Researcher: The target is a DUF952 domain-containing protein from Devosia, or possibly one domain of it: MVYKIVSPGVWRLAQSSTAVPPMPVDQADGFIHLSTARQLNETLALHFAGRSEVVLLAVITSQIAGDLKWETSRGGDLFPHLYGVLPSQAIAWHQQIAVAVDGTCALPERVR

The starting design is a 71-residue minibinder: NREELEEILERLYKLRKFYFDMEDLFFVYAFAAQEAGDTSAEKILRDKVYRIYYRIIDVKREIRKVERLLQ

The predicted pose of the binder on its target:
Amino acid sequence: MVYKIVSPGVWRLAQSSTAVPPMPVDQADGFIHLSTARQLNETLALHFAGRSEVVLLAVITSQIAGDLKWETSRGGDLFPHLYGVLPSQAIAWHQQIAVAVDGTCALPERVR
Amino acid sequence: NREELEEILERLYKLRKFYFDMEDLFFVYAFAAQEAGDTSAEKILRDKVYRIYYRIIDVKREIRKVERLLQ
Repeated sequence: MVYKIVSPGVWRLAQSSTAVPPMPVDQADGFIHLSTARQLNETLALHFAGRSEVVLLAVITSQIAGDLKWETSRGGDLFPHLYGVLPSQAIAWHQQIAVAVDGTCALPERVR
Repeated sequence: NREELEEILERLYKLRKFYFDMEDLFFVYAFAAQEAGDTSAEKILRDKVYRIYYRIIDVKREIRKVERLLQ
């Protein structure tokens, strides 16, 4: 399982579409940013601090394997990058979460 | 002084939230324009999203500066 964090607007569009639209950062960088479970807290703190409503998407890795690359990011760690479409059918579950102004967030227990 | 820095930080947090909300709103409108085949409106709205995206980066940078001064 890998994870995507989207805005409420993007998630609303995804529910009526065959694909999850890229976030503005994904369009700017040219691939869809994903996270492992272990990477989520840091990603939320660095990029989503103060967003009272985001949607966490659990992505079935086998459904995107053909376009998934593991690449070094600024931490030196490998991050999953999707060079392709994120199909709406690849989403196993979703949950709205809030990220505090300091970047802290209570993740669902099923994020493991 | 510390009180002034804390006031600046609170205003920056509110500005960050405002730009987050505007980014999402314009992105949804850009998608609606795309579905309607209105390529002129789509371009204008996507340009607004692009500019807001970089404004958010600037605001985050200012927040980090103020947070370091308060440590």

Where does it sit?

Modeller: Its first and second helices cover a site made of target helices and loops. One side, around the target's Val10, Leu13, Pro21 and Pro24, is largely nonpolar. The site also includes Ser7, Gly9, Val25 to Ala28, His47 to Ser52, and Val101. None of these binders has been made or assayed, so every structure and outcome is a prediction.

Researcher: What does Met22→Ala do in the binder's first helix?

Modeller: It is predicted to be tolerated, with no clear change. Neither side chain makes lasting contact with the target, so shortening it costs the interface nothing visible. The starting design remains the running best.

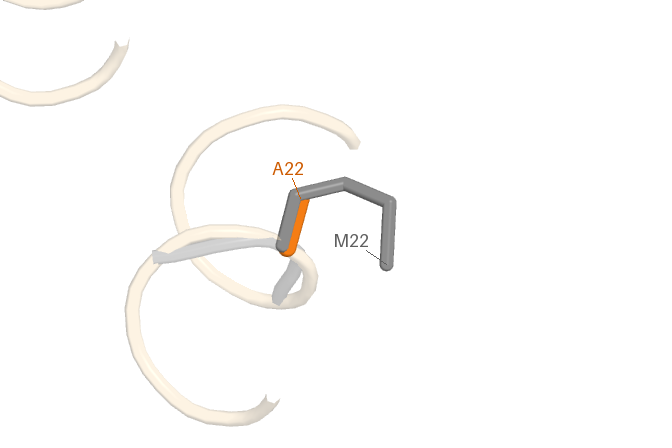
Met22→Ala, with the old side chain gray and the new one orange; target residues, blue in these close-ups, are too distant to appear here. In every panel, a dashed line is a polar contact in that particular model; the description keeps to bonds found in a majority of the models.

Researcher: And Phe31→Lys, further along that helix?

Modeller: The predicted effect is negative. Lysine still reaches the target's Leu13, as the ring does, but the binder's Phe27 loses Leu13 and Pro21 and meets Pro24 instead. A flexible, charged side chain probably supports this nonpolar cluster less well. Phe31 stays.

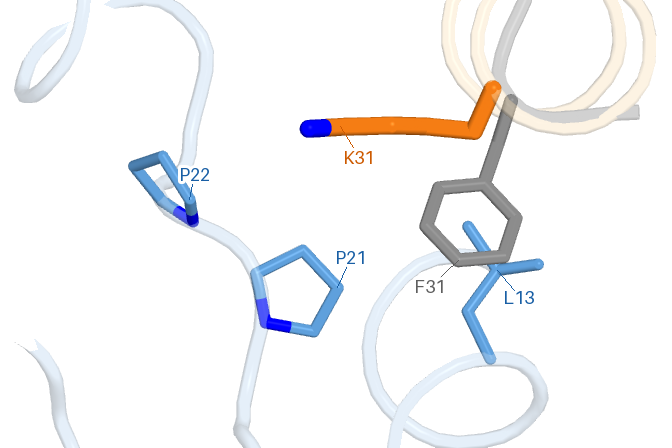
Phe31→Lys beside the target's Leu13, Pro21 and Pro22.

Researcher: What about Phe27→Tyr?

Modeller: That is expected to enhance affinity. Phenylalanine lies against the target's Val10, Leu13 and Pro21. Tyrosine keeps Val10, gives up the other two, and hydrogen-bonds to the backbone of Pro22. The added hydroxyl seems to earn more than the lost packing costs. This mutant becomes the running best.

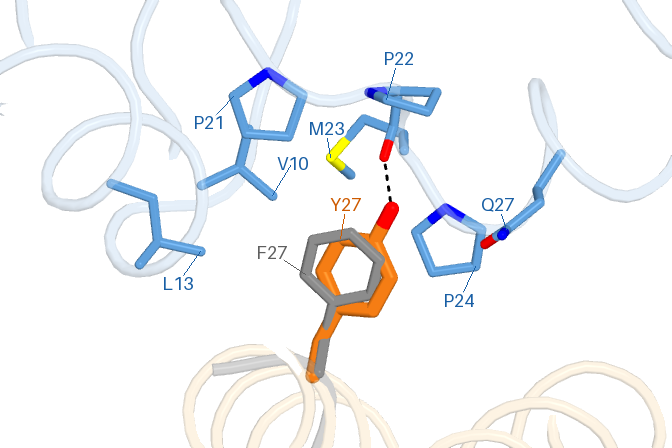
Phe27→Tyr among target residues including Val10, Leu13, Pro21 and Pro22.

Researcher: How does Tyr13→His/Tyr50→Phe fare, with a substitution in each helix?

Modeller: The pair is computed to be favorable, and both are carried forward. His13 rests against the target's Val101 just as tyrosine does, and position 50 has no persistent target contact with either ring in this comparison. The contacts don't explain the gain, and neither substitution can be credited alone.

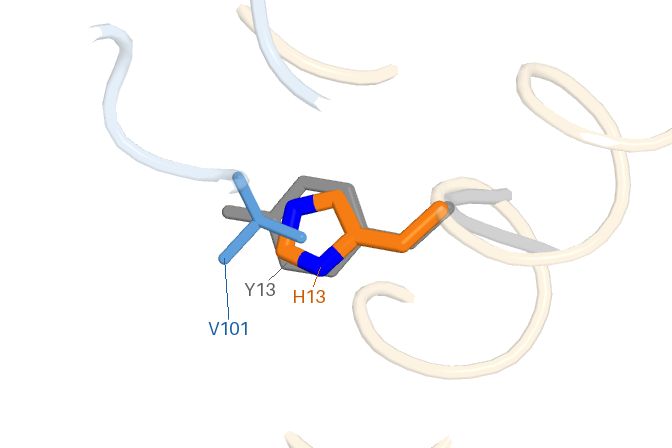
Tyr13→His next to the target's Val101.

Researcher: What happens with Phe31→Tyr?

Modeller: The predicted effect is neutral. Either ring touches the target's Leu13, and the binder's Tyr27 picks up Leu13 and Pro21 without a clear benefit. Position 31 appears to have room for a hydroxyl but no need of it. The running best keeps phenylalanine.

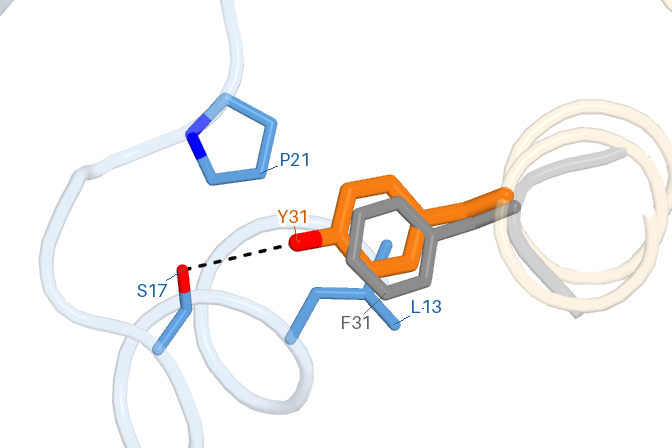
Phe31→Tyr with the target's Leu13, Ser17 and Pro21.

Researcher: Suppose the running best takes the reversion Tyr27→Phe.

Modeller: That is predicted to diminish binding. In this background Tyr27 touches the target's Val10, Pro22 and Pro24, and hydrogen-bonds to both the Pro22 backbone and the target's Gln27. Phenylalanine returns to Val10, Leu13 and Pro21 and cannot make those bonds. This supports the idea that a polar group matters here, and tyrosine is retained.

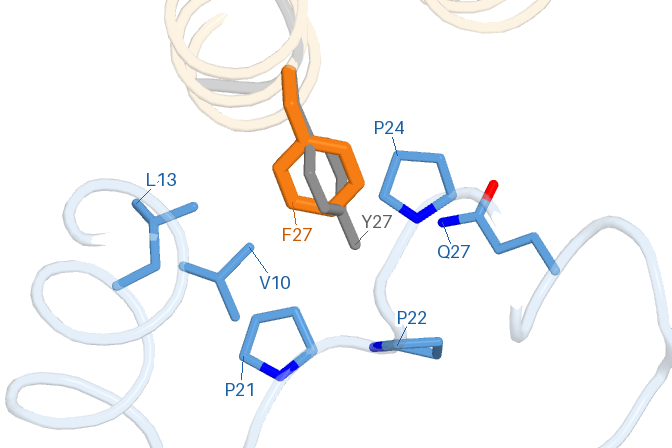
Tyr27→Phe near the target's Val10, Leu13, Pro21, Pro22, Pro24 and Gln27.

Researcher: What is the prediction for Asp24→Ile in the first helix?

Modeller: It is predicted to be severely damaging. Asp24 sits against the target's Ser7 and hydrogen-bonds to it and to the backbone of Gly9. With isoleucine, the binder has no reliable placement on the target, so there are no new contacts to describe. A hydrocarbon side chain cannot accept hydrogen bonds, which is a likely cause. Asp24 stays.

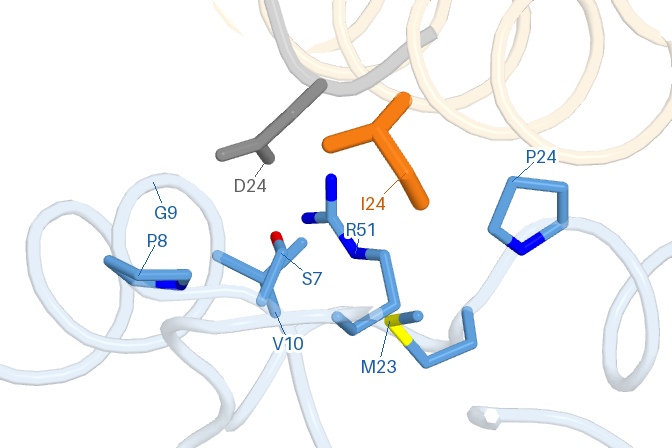
Asp24→Ile by target residues including Ser7, Pro8, Gly9 and Val10.

Researcher: And Tyr54→Gly, in the second helix?

Modeller: It is expected to reduce affinity. Tyr54 only grazes the target's Ala28, and glycine makes no lasting contact. The neighboring binder residue, Tyr53, loses Pro24 and Ala28, although Arg46 gains a hydrogen bond to the target's Gln27 and Lys60 gains packing against His47. Tyr54 may help position its neighbor, and glycine also tends to destabilize helices. The substitution is dropped.

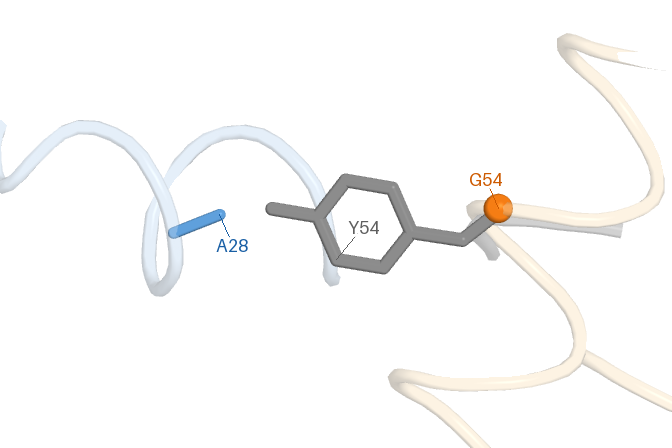
Tyr54→Gly near the target's Ala28.

Researcher: How about Tyr27→Asn?

Modeller: This one is predicted to boost binding. Asparagine gives up the tyrosine's contacts with Val10 and Pro22, including the backbone bond, but still touches Pro24 and hydrogen-bonds to the target's Gln27. Meanwhile the binder's Phe31 gains Pro21 and Pro22, and its Arg46 also bonds to Gln27. I infer that a small amide supplies the polar group that phenylalanine lacks while leaving room for Phe31 to cover the prolines. This is the new running best.

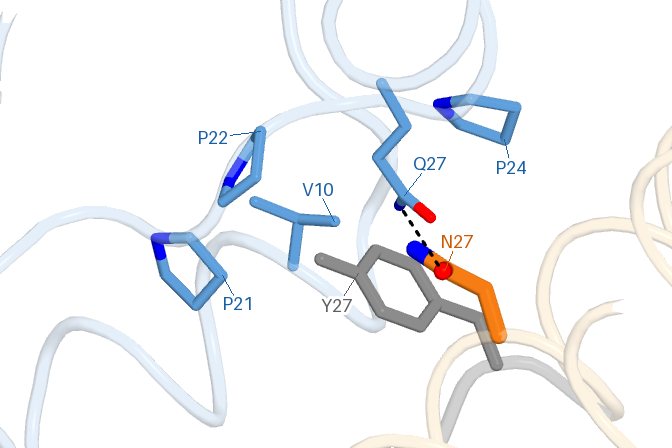
Tyr27→Asn with the target's Val10, Pro21, Pro22, Pro24 and Gln27.

Researcher: What comes of Asp24→Leu/Phe50→Gln?

Modeller: The predicted effect is strongly negative, and no dependable complex emerges. Leucine cannot reproduce the aspartate's bonds to the target's Ser7 and Gly9. Glutamine replaces a ring that, in the running best, now lies against the target's Gln27 and Ala28. The isoleucine result suggests that losing Asp24 could be enough, but the two effects cannot be separated. Neither substitution is kept.

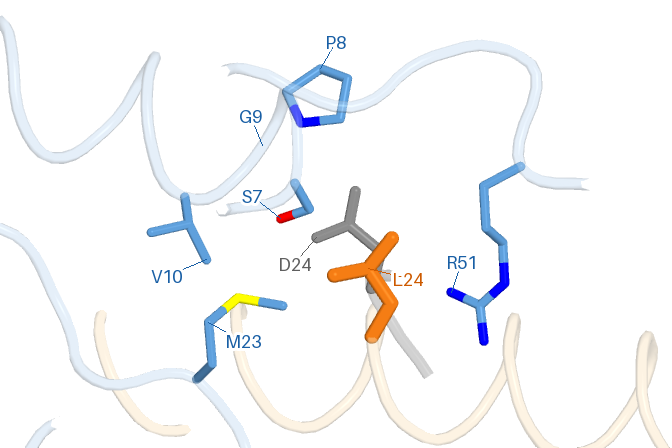
Asp24→Leu by target residues including Ser7, Gly9 and Arg51.

Researcher: What does Glu23→Arg do in the first helix?

Modeller: It is computed to be highly unfavorable. Glu23 touches the target's Pro24 and forms a salt bridge with Arg51, whereas the mutant cannot be positioned with any certainty. Reversing the charge would remove that bridge and bring two positive groups together, which plausibly accounts for the result. Glutamate remains.

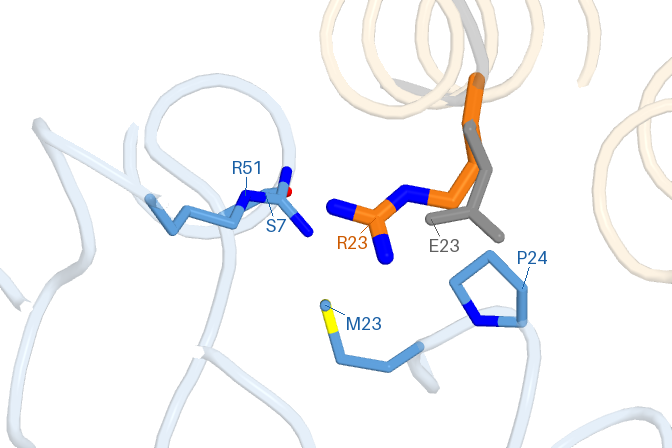
Glu23→Arg, overlaid on the earlier design's pose, with the target's Ser7, Met23, Pro24 and Arg51.

Researcher: And Gln34→Lys?

Modeller: Predicted binding is essentially unchanged. Neither glutamine nor lysine engages the target consistently from this spot in the first helix, so the added charge apparently has little to act on. The running best stays as it is.

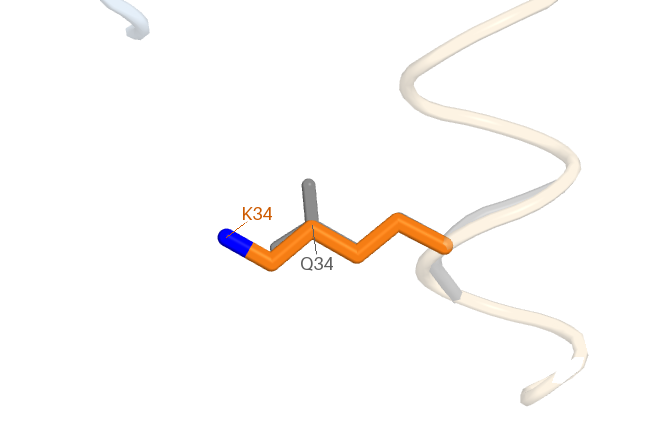
Gln34→Lys, with no target residue near enough to be drawn.

Researcher: Where does His13→Tyr/Phe31→Tyr leave things?

Modeller: The combination is predicted to be tolerated, without a clear gain. Position 13 touches the target's Val101 either way. Tyr31 keeps Leu13 and Pro21, trades packing against Pro22 for a hydrogen bond to its backbone, and also bonds to the target's Gln27. New hydrogen bonds need not help, since polar groups must give up water to form them, though the two substitutions could also offset each other. His13 and Phe31 are retained.

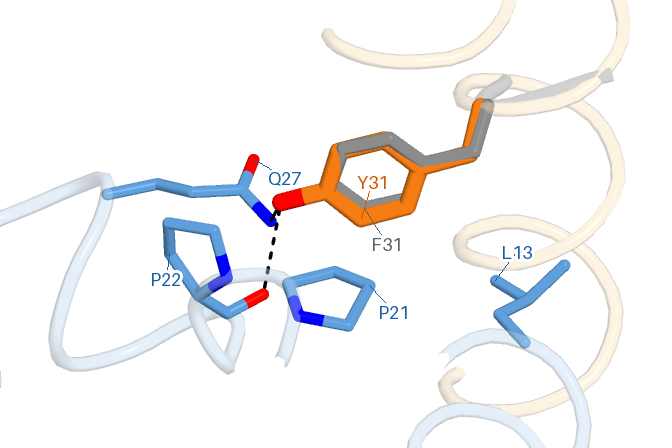
Phe31→Tyr beside the target's Leu13, Pro21, Pro22 and Gln27.

Researcher: What about Asp24→Val?

Modeller: It is expected to reduce affinity sharply. Valine offers nothing to replace the hydrogen bonds to the target's Ser7 and Gly9, and the binder's placement again becomes uncertain. Since valine is smaller than isoleucine or leucine, excess bulk is unlikely to be the whole explanation. It is not adopted.

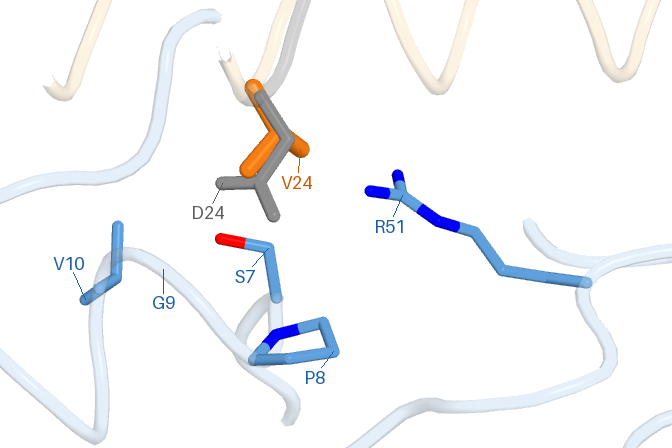
Asp24→Val, overlaid on the earlier design's pose, with the target's Ser7, Pro8, Gly9, Val10 and Arg51.

Researcher: And Asp24→Asn?

Modeller: This too is predicted to be very damaging, with no trustworthy bound arrangement. Asparagine is nearly the same shape as aspartate and can form hydrogen bonds, but it is neutral and swaps an accepting oxygen for a donating nitrogen group. Taken with the nonpolar substitutions, this suggests that the target's Ser7 and Gly9 call for the charged carboxylate itself. Asp24 is kept.

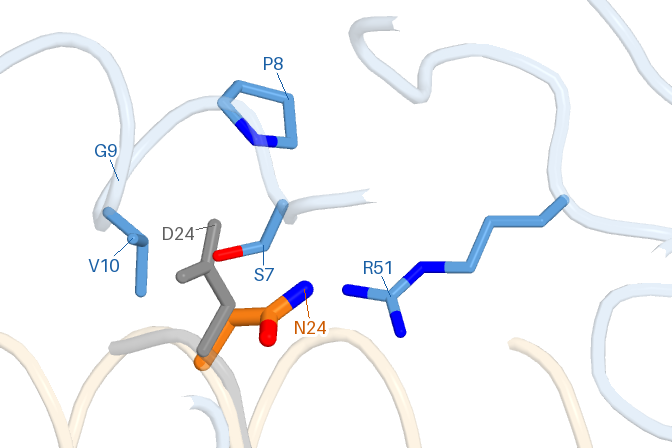
Asp24→Asn, overlaid on the earlier design's pose, with the target's Ser7, Pro8, Gly9, Val10 and Arg51.

Researcher: What is the effect of Lys17→Leu in the first helix?

Modeller: It is computed to be unfavorable. Lysine only brushes the target's Ser52, while leucine settles against Gly50 and Arg51. However, the binder's His13 loses Val101, and Arg16 loses both its packing against Ala49 and its bond to the Val101 backbone. The new contact seems to come at the expense of more useful ones nearby, so Lys17 stays.

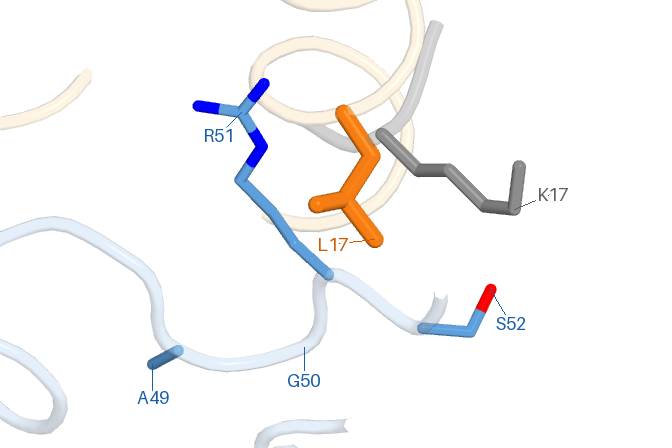
Lys17→Leu with the target's Ala49, Gly50, Arg51 and Ser52.

Researcher: Which design is best overall?

Modeller: The one carrying Tyr13→His/Phe27→Asn/Tyr50→Phe. Its predicted binding is far better than the starting design's, and its interface is modelled with confidence: NREELEEILERLHKLRKFYFDMEDLFNVYAFAAQEAGDTSAEKILRDKVFRIYYRIIDVKREIRKVERLLQ

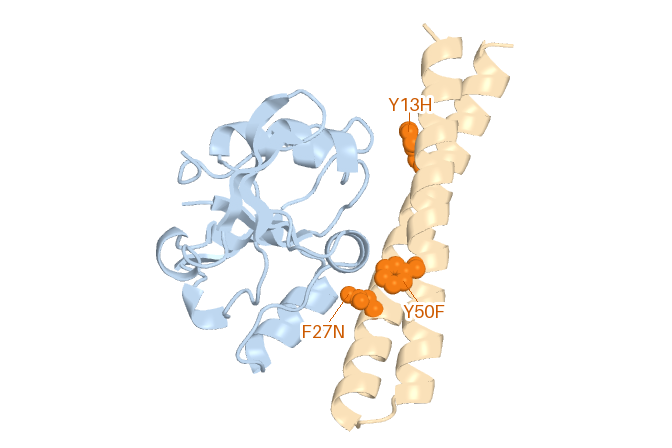
The final complex, with the target pale blue, the binder pale orange and the side chains that differ from the start as orange spheres.

Researcher: So what does this target want from a binder?

Modeller: The predictions favor two acidic residues in the first helix: Asp24, bonding to the target's Ser7 and Gly9 backbone, and Glu23, pairing with its Arg51. At binder position 27 they favor a side chain that can hydrogen-bond to the target's Gln27, with asparagine ahead of tyrosine and tyrosine ahead of phenylalanine. Position 31 suits an aromatic ring, phenylalanine or tyrosine, over the target's Leu13 and Pro21.

Around this core, the binder's His13 meets Val101, Arg16 bonds to the Ala49 and Val101 backbones, Phe20 lies against Arg51, and Val28 covers Gly9 and Leu13. From the second helix, Val49, Phe50 and Tyr53 cover the target's Pro24 to Ala28 stretch, while Arg46 bonds to Gln27 and Lys60 to the His47 backbone. These appear in the modelled interface, but none is varied on its own.

The substitutions at binder positions 22 and 34 make little predicted difference. The predictions argue most strongly against replacing Asp24, even with asparagine, or reversing the charge at 23. They also disfavor lysine at 31, glycine at 54 and leucine at 17, each of which costs a neighboring binder residue some of its hold on the target.